# Editing an antibody Fv against an HTH-type transcriptional regulator

The target is an HTH-type transcriptional regulator from Cupriavidus necator, possibly just one domain of it. Every structure and outcome here is a computed prediction, untested by experiment.

Target sequence: MHLSPLAHLLIAHLNELASHCGLTRTAGQILGLLYIAPRPLNADEIVFALNRSRSNISVGLKELDSWNLTQPSRTDVPRDRREYVRVPADVWISFRTLAAERKRREIDPAVAALRALRKEVGTGEDDAHLLARIDALLELLTLLGSWLDGMQRLDDEALRDAMRHGAAQERP

Starting design: VH: QVQLQESGPGLVKPSETLSLTCTVSGGSIDDSASLLTWIRQSPGKGLEWIGHIFGEDETYYNPSLKSRLTISIDTSKTQFSLKLSSVTAADTAIYYCVRREGEPDGIIWGQGTMVTVSS VL: DIQMTQSPSSLSASVGDRVTITCQASQDTIGSVNWYQQKPGKAPKLLIYDTDSLETGVPSRFSGSGSGTDFTFTISSLQPEDIATYFCQHMNLFGVAFGGGTKVEIK

In silico complex, binder last:
Amino acid sequence: MHLSPLAHLLIAHLNELASHCGLTRTAGQILGLLYIAPRPLNADEIVFALNRSRSNISVGLKELDSWNLTQPSRTDVPRDRREYVRVPADVWISFRTLAAERKRREIDPAVAALRALRKEVGTGEDDAHLLARIDALLELLTLLGSWLDGMQRLDDEALRDAMRHGAAQERP
Amino acid sequence: QVQLQESGPGLVKPSETLSLTCTVSGGSIDDSASLLTWIRQSPGKGLEWIGHIFGEDETYYNPSLKSRLTISIDTSKTQFSLKLSSVTAADTAIYYCVRREGEPDGIIWGQGTMVTVSS
Amino acid sequence: DIQMTQSPSSLSASVGDRVTITCQASQDTIGSVNWYQQKPGKAPKLLIYDTDSLETGVPSRFSGSGSGTDFTFTISSLQPEDIATYFCQHMNLFGVAFGGGTKVEIK
Repeated sequence: MHLSPLAHLLIAHLNELASHCGLTRTAGQILGLLYIAPRPLNADEIVFALNRSRSNISVGLKELDSWNLTQPSRTDVPRDRREYVRVPADVWISFRTLAAERKRREIDPAVAALRALRKEVGTGEDDAHLLARIDALLELLTLLGSWLDGMQRLDDEALRDAMRHGAAQERP
Repeated sequence: QVQLQESGPGLVKPSETLSLTCTVSGGSIDDSASLLTWIRQSPGKGLEWIGHIFGEDETYYNPSLKSRLTISIDTSKTQFSLKLSSVTAADTAIYYCVRREGEPDGIIWGQGTMVTVSS
Repeated sequence: DIQMTQSPSSLSASVGDRVTITCQASQDTIGSVNWYQQKPGKAPKLLIYDTDSLETGVPSRFSGSGSGTDFTFTISSLQPEDIATYFCQHMNLFGVAFGGGTKVEIK
């Protein structure tokens, strides 16, 4: 691996960011390690790098796989049958993946649940306030979901421009 | 089953190079499944990590010692070594070699060897 | 470069007392925190690894806990044979750091 002595500081900061995105501490540490590593790593190397048990590392790798944040990788070493994993060198790919997964895990289920609840609400006067509140939440979450989907369709330059100019600029 | 034994001179003169060898018996020392560490203990500083080698050539050193420090491995002799140049009295300590293999509880310590830096 | 601050530096307790030792890391830890027992003239002996896992053959009165920067080692009921110096250790591939030690005595 041949990493800088500062590697643990960077991994700690990346883990803190990852935990705010919903990853466990173990998964965040693995993600941070894989991001700074100059090559793909196998499970044994991750166990030694983080000094964690193989079972903890296996759970964390399965979590990262479930988020689509890791990819299997081929080794060039002859007769090495160990499974290697990597993350994209381009951090924007990981950012987009996290955004898409948060939409899938949080926003989409909330919209589905609110739509199902809306179907159960009556049509009397006493029901109008509840419907209005549900519809306001559906509008917000649907717009947020569409905005996140729109971000995924931008190329990297356009996405960077959108983030620089965001809500801080007004259209006349 | 894996055992570690430190060897080297117990007395080293100031400004010279401290050289220690750790002999590993009952296991291999050149695969990615082992981490070979030097640690020292002194009354003034307690337990202090010196550095370690992972595999054959991947070394990590304590920044306070890095400029004077070389850790190397000789797989043909199942040994790894420590060289610390320009020693002073502050380098007087018990020196331990430590191997970690497999799970985090696979830690094996040598018995330690006393090194005194004195004129 | 991570540093471990261990407290107290010494303590006296009666047989059967609960003993608590703490270590604070200078920054969020990446890797495991281990706990060692050392008796005079001997190499440190691993008691707890990976924060809270008990090493084989170690009595269940020893335990560890913590996360992030704050780690705790506990002896639930102090025994006479537990007189020793105890050390925390943070360890990963990039470095190893030890606490200053806690000398435990029976009063």

HC and LC mark the binder's heavy and light chains, and numbering runs sequentially along each chain.

In the starting design, LC I30 in CDR-L1 and LC F94 in CDR-L3 both rest against the helix bearing target H8 and I11. HC E58 and Y60 in CDR-H2 hydrogen-bond to the target's N-terminal backbone, while CDR-H3 lies along target V47 to R54. Salt bridges join LC D28 to target R25 and LC D50 to target R52.

Each mutant is compared with the parent sequence, the best design so far.

## 1. HC P104L and LC F94Y

With HC P104L and LC F94Y, the mutant ranks far lower. In the parent sequence, HC P104 lies against target N51 to S53, and LC F94 against target L3, A7, H8 and I11. The mutant has no reliable pose. Losing proline may loosen CDR-H3, or the tyrosine hydroxyl may suit a largely nonpolar patch poorly.

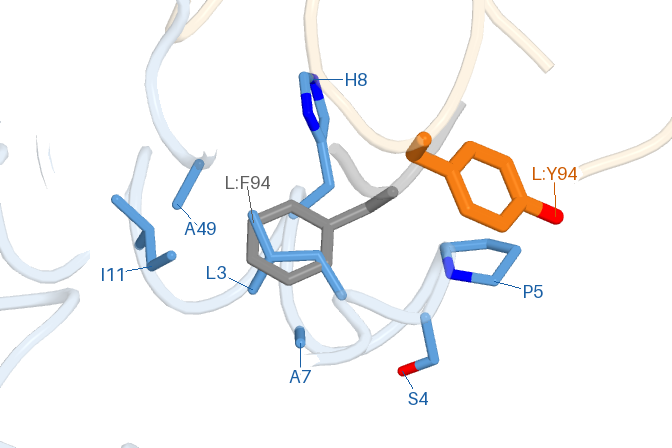
LC F94Y near target L3, A7, H8 and I11, with the old side chain gray, the new one orange and target residues blue. Throughout, dashed lines are the polar contacts of just the one model drawn; the text goes by what most predictions agree on, which may be fewer bonds.

## 2. HC E103W and LC Q27V

Combining HC E103W with LC Q27V ranks much lower. Beforehand, HC E103 hydrogen-bonds to the backbone of target R54, and LC Q27 touches target L9. Tryptophan cannot accept a hydrogen bond as glutamate does, which may matter, but the mutant's placement is too uncertain to show new contacts.

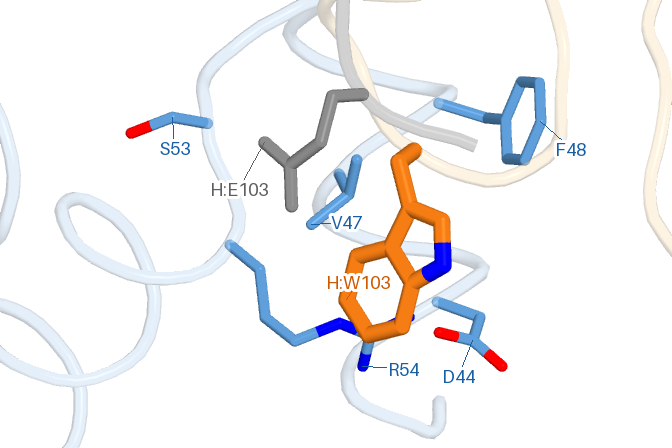
HC E103W laid onto the parent sequence's pose, near target F48, S53 and R54.

## 3. LC I30L and LC S53K

The mutant carrying LC I30L and LC S53K ranks far higher and becomes the parent sequence. LC L30 keeps isoleucine's packing against target H8, I11, A12 and Q29, and its backbone now hydrogen-bonds to target Q29 and R52. In CDR-L2, LC K53 reaches target S53, whereas the serine had no lasting contact.

Nearby, LC D28 gains a backbone hydrogen bond to target H8 and LC D50 engages target R52 and S53 more fully, while LC Q27, T29 and S32 give up some contact. Moving the side-chain branch away from the backbone may let CDR-L1 settle better, though this mutant alone cannot separate the edits.

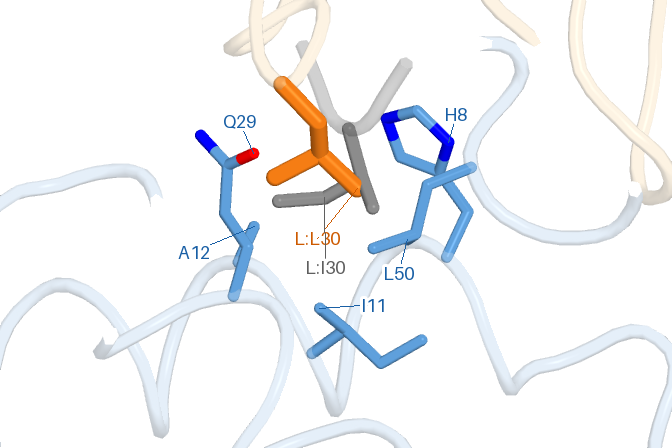
LC I30L among target H8, I11, A12 and Q29.

## 4. HC E58D

HC E58D alone ranks higher and is carried forward. Like glutamate, aspartate sits against target M1 and H2 and hydrogen-bonds to their backbone, so the contacts do not explain the gain. Perhaps the shorter side chain gives up less freedom in holding the same position.

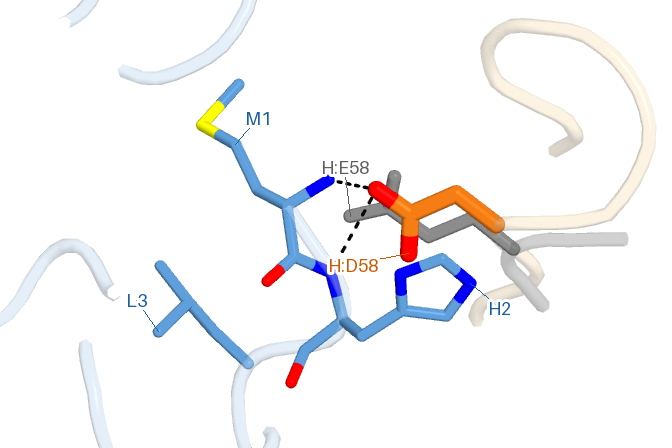
HC E58D beside target M1, H2 and L3.

## 5. HC D58N and LC D28E

Together, HC D58N and LC D28E rank far lower. The neutral HC N58 lets go of target M1 and H2. LC E28 lies against target H8, L9 and A12, without aspartate's salt bridge to target R25 or its backbone bond to target H8.

The pose shifts too: HC S32 and F54 meet target D44, while heavy-chain contacts with target L3 and R54 drop away. Charge may matter at HC 58 and length at LC 28, but either edit could be responsible.

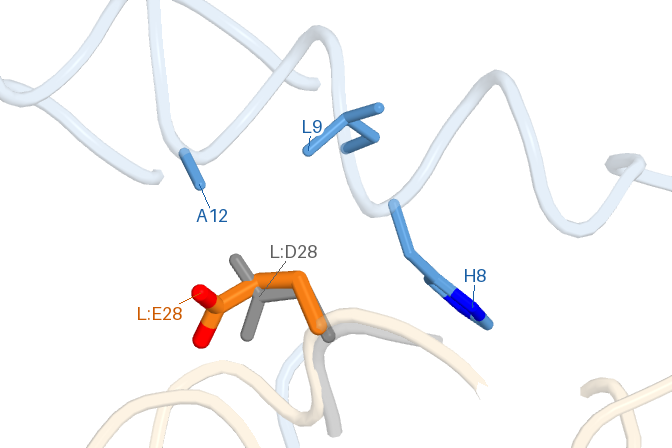
LC D28E near target H8, L9 and A12, with the old binder laid onto the new pose.

## 6. LC F94W

LC F94W leaves the ranking about level and is not kept. Tryptophan retains phenylalanine's contacts with target L3, A7, H8 and I11 and extends to target P5, L33 and A49. The patch appears to have room for a larger ring, yet wider contact brings no clear benefit.

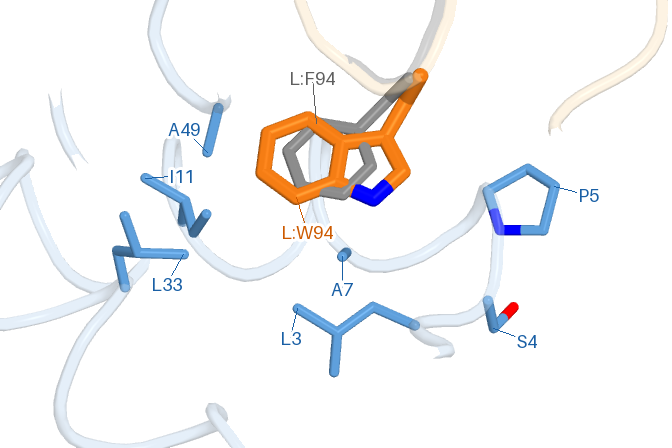
LC F94W among target L3, P5, A7, I11, L33 and A49.

## 7. LC Y49D and LC F94L

A much lower rank follows LC Y49D with LC F94L. In the parent sequence, framework residue LC Y49 leans on target S53, and LC F94 covers the patch around target A7 and I11. No dependable pose emerges for the mutant. Both edits remove aromatic rings, so lost packing is a plausible cause, as is the added charge next to LC D50.

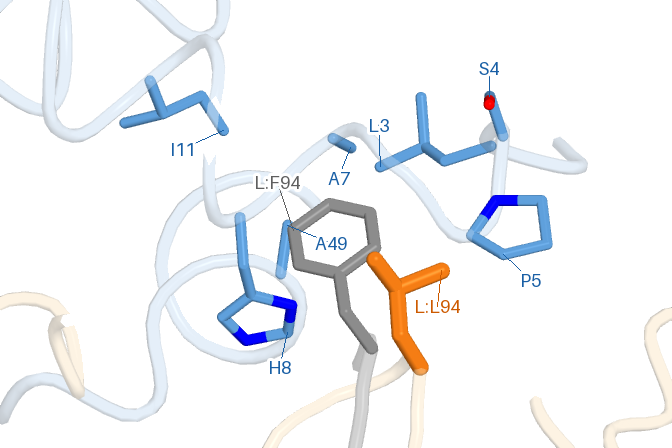
LC F94L near target L3, A7, H8 and I11.

## 8. LC Q27D and LC L30D

LC Q27D plus LC L30D ranks far lower. LC Q27 only grazes target H8 and L9, whereas LC L30 nestles against target H8, I11, A12 and Q29. The mutant cannot be placed with confidence. Burying a carboxylate against nonpolar side chains is probably costly, although LC L30D is not tested alone.

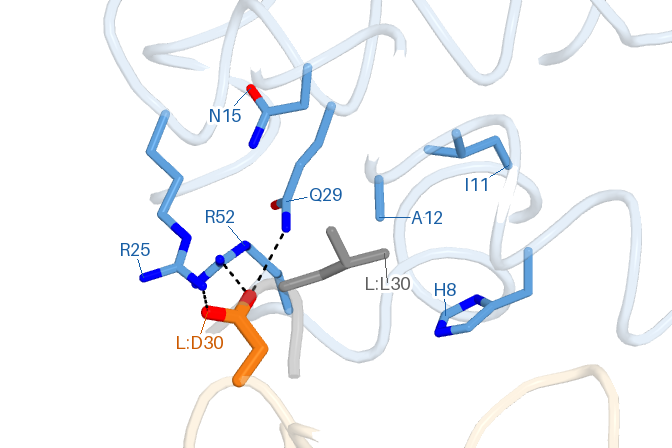
LC L30D among target H8, I11, A12 and Q29.

## 9. HC Y60K and HC R100W

With HC Y60K and HC R100W, the design ranks lower. HC K60 keeps the hydrogen bond to the backbone of target L3 and touches target P5, but loses the bond to target H2. HC W100 still contacts target F48 and N51, without arginine's bond to the backbone of target R52.

Elsewhere, HC D58 releases target M1 and HC F54 leaves target E45. A new salt bridge from HC E103 to target R54 and extra packing by HC P104 apparently do not make up for these losses.

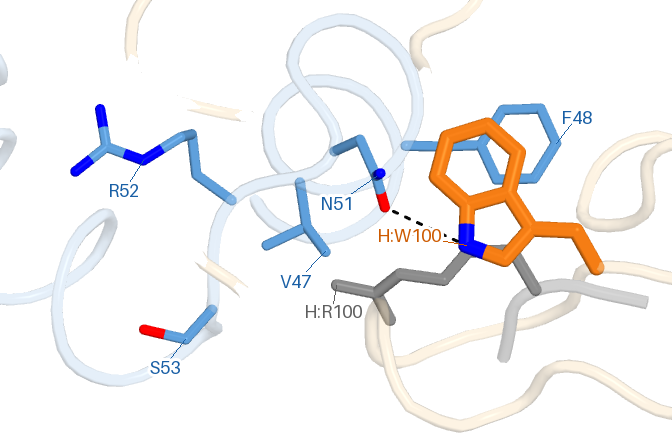
HC R100W beside target F48, N51 and R52.

## 10. LC G31D and LC F94W

The pairing of LC G31D and LC F94W ranks higher, and both edits enter the parent sequence. Where glycine only brushes target Q29 and R52, LC D31 forms a salt bridge with target R25 and a hydrogen bond with target Q29. LC W94 adds target L33, A49 and L50 to phenylalanine's contacts and hydrogen-bonds to the backbone of target S4. HC E103 gains a salt bridge to target R54, while LC L30 loses its backbone bond to target R52.

Since LC F94W alone ranks level in mutant 6, the aspartate seems to make the difference, though it may need the tryptophan alongside.

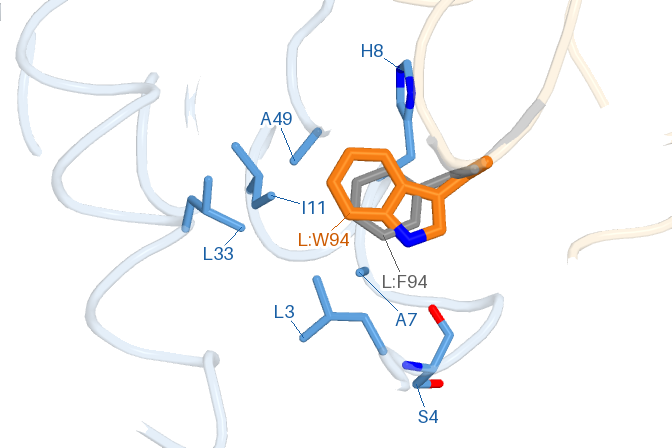
LC F94W among target L3, S4, H8, I11, L33 and A49.

## 11. LC K53S

The reversion LC K53S ranks about the same, so the parent sequence keeps lysine. Serine gives up the contact with target S53, and the salt bridge between HC E103 and target R54 also disappears. Neither seems essential, which points to LC I30L as the likelier source of the gain in mutant 3.

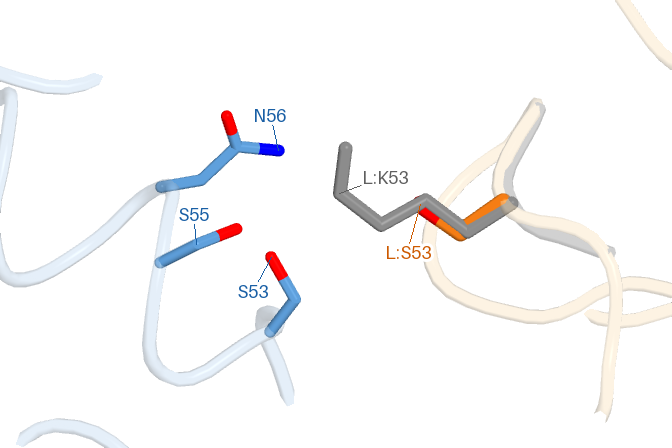
LC K53S near target S53, S55 and N56.

## 12. HC D58L and LC D31Y

HC D58L with LC D31Y ranks much lower. The edits remove the carboxylates that hold the backbone of target M1 and H2 and pair with target R25, respectively. Neither replacement offers that charge, a possible explanation that cannot be checked without a trustworthy pose.

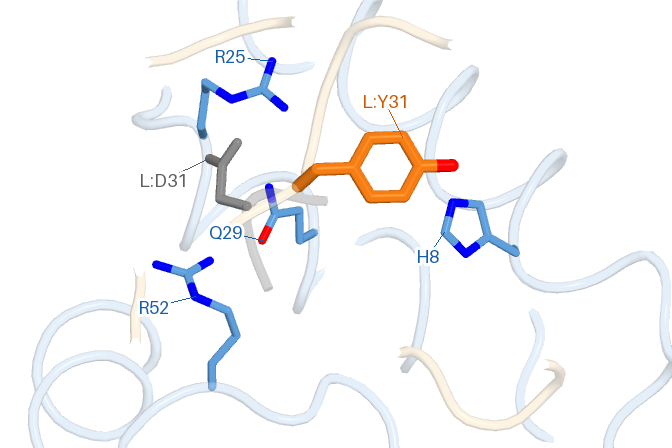
LC D31Y laid onto the parent sequence's pose, near target R25 and Q29.

## 13. HC D58R and LC W94Y

The mutant with HC D58R and LC W94Y ranks far lower. Its pose is unresolved. Arginine puts a long, positive side chain where a short acid meets target M1 and H2. Tyrosine replaces the broad ring spanning target L3, I11 and L33, and may miss its bond to target S4. As in mutant 1, tyrosine's own effect is not isolated.

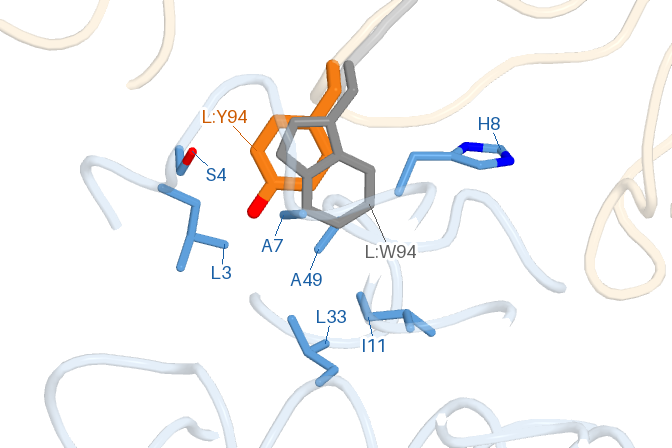
LC W94Y laid onto the parent sequence's pose, near target L3, S4, I11 and L33.

## 14. HC S34G and LC N92K

Introducing HC S34G and LC N92K gives a much lower rank. In the parent sequence, HC S34 in CDR-H1 only skims target F48, while LC N92 in CDR-L3 hydrogen-bonds to target H8 and rests on target L50. The mutant finds no convincing placement. Lysine may crowd its site, or glycine may make CDR-H1 too flexible.

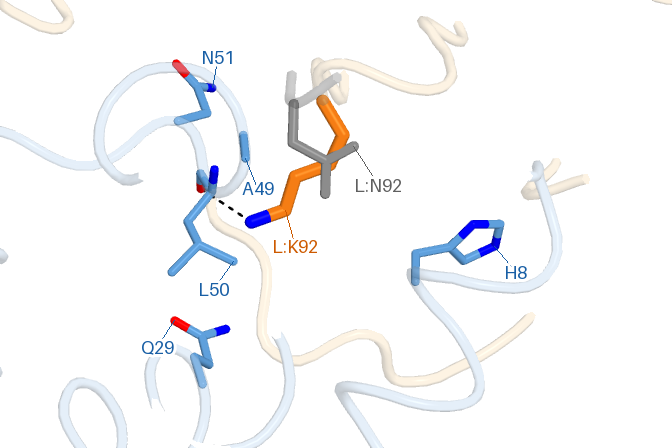
LC N92K near target H8, Q29 and L50.

## The final design

The best design is mutant 10, carrying HC E58D and LC I30L, G31D, S53K and F94W. It ranks far higher than the start, and its interface is predicted with confidence.

Final sequence: VH: QVQLQESGPGLVKPSETLSLTCTVSGGSIDDSASLLTWIRQSPGKGLEWIGHIFGEDDTYYNPSLKSRLTISIDTSKTQFSLKLSSVTAADTAIYYCVRREGEPDGIIWGQGTMVTVSS VL: DIQMTQSPSSLSASVGDRVTITCQASQDTLDSVNWYQQKPGKAPKLLIYDTDKLETGVPSRFSGSGSGTDFTFTISSLQPEDIATYFCQHMNLWGVAFGGGTKVEIK

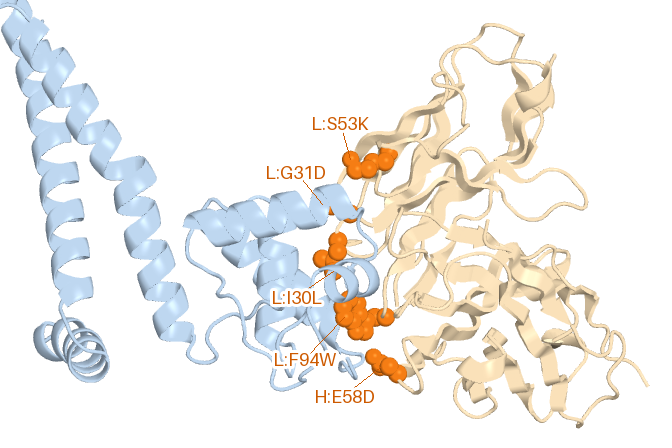
The final complex, with the target pale blue, the binder pale orange and side chains that differ from the start as orange spheres.

## What this target wants

The predictions favor nonpolar packing around target H8 and I11, with leucine at LC 30 and tryptophan or phenylalanine at LC 94. Around that patch they favor short acids: aspartate at LC 28 and LC 31 for target R25, and at HC 58 for the target's N-terminal backbone.

The best model also retains LC N92 against target H8 and L50, HC R100 along target F48 to R52, and the never-edited LC D50 paired with target R52. LC 53 accepts lysine or serine.

The predictions argue against charge at LC 30, tyrosine or leucine at LC 94, lysine at LC 92, replacing the favored aspartates, and bulky hydrophobic edits in CDR-H3. Each of these cautions rests on paired edits, so individual blame remains uncertain.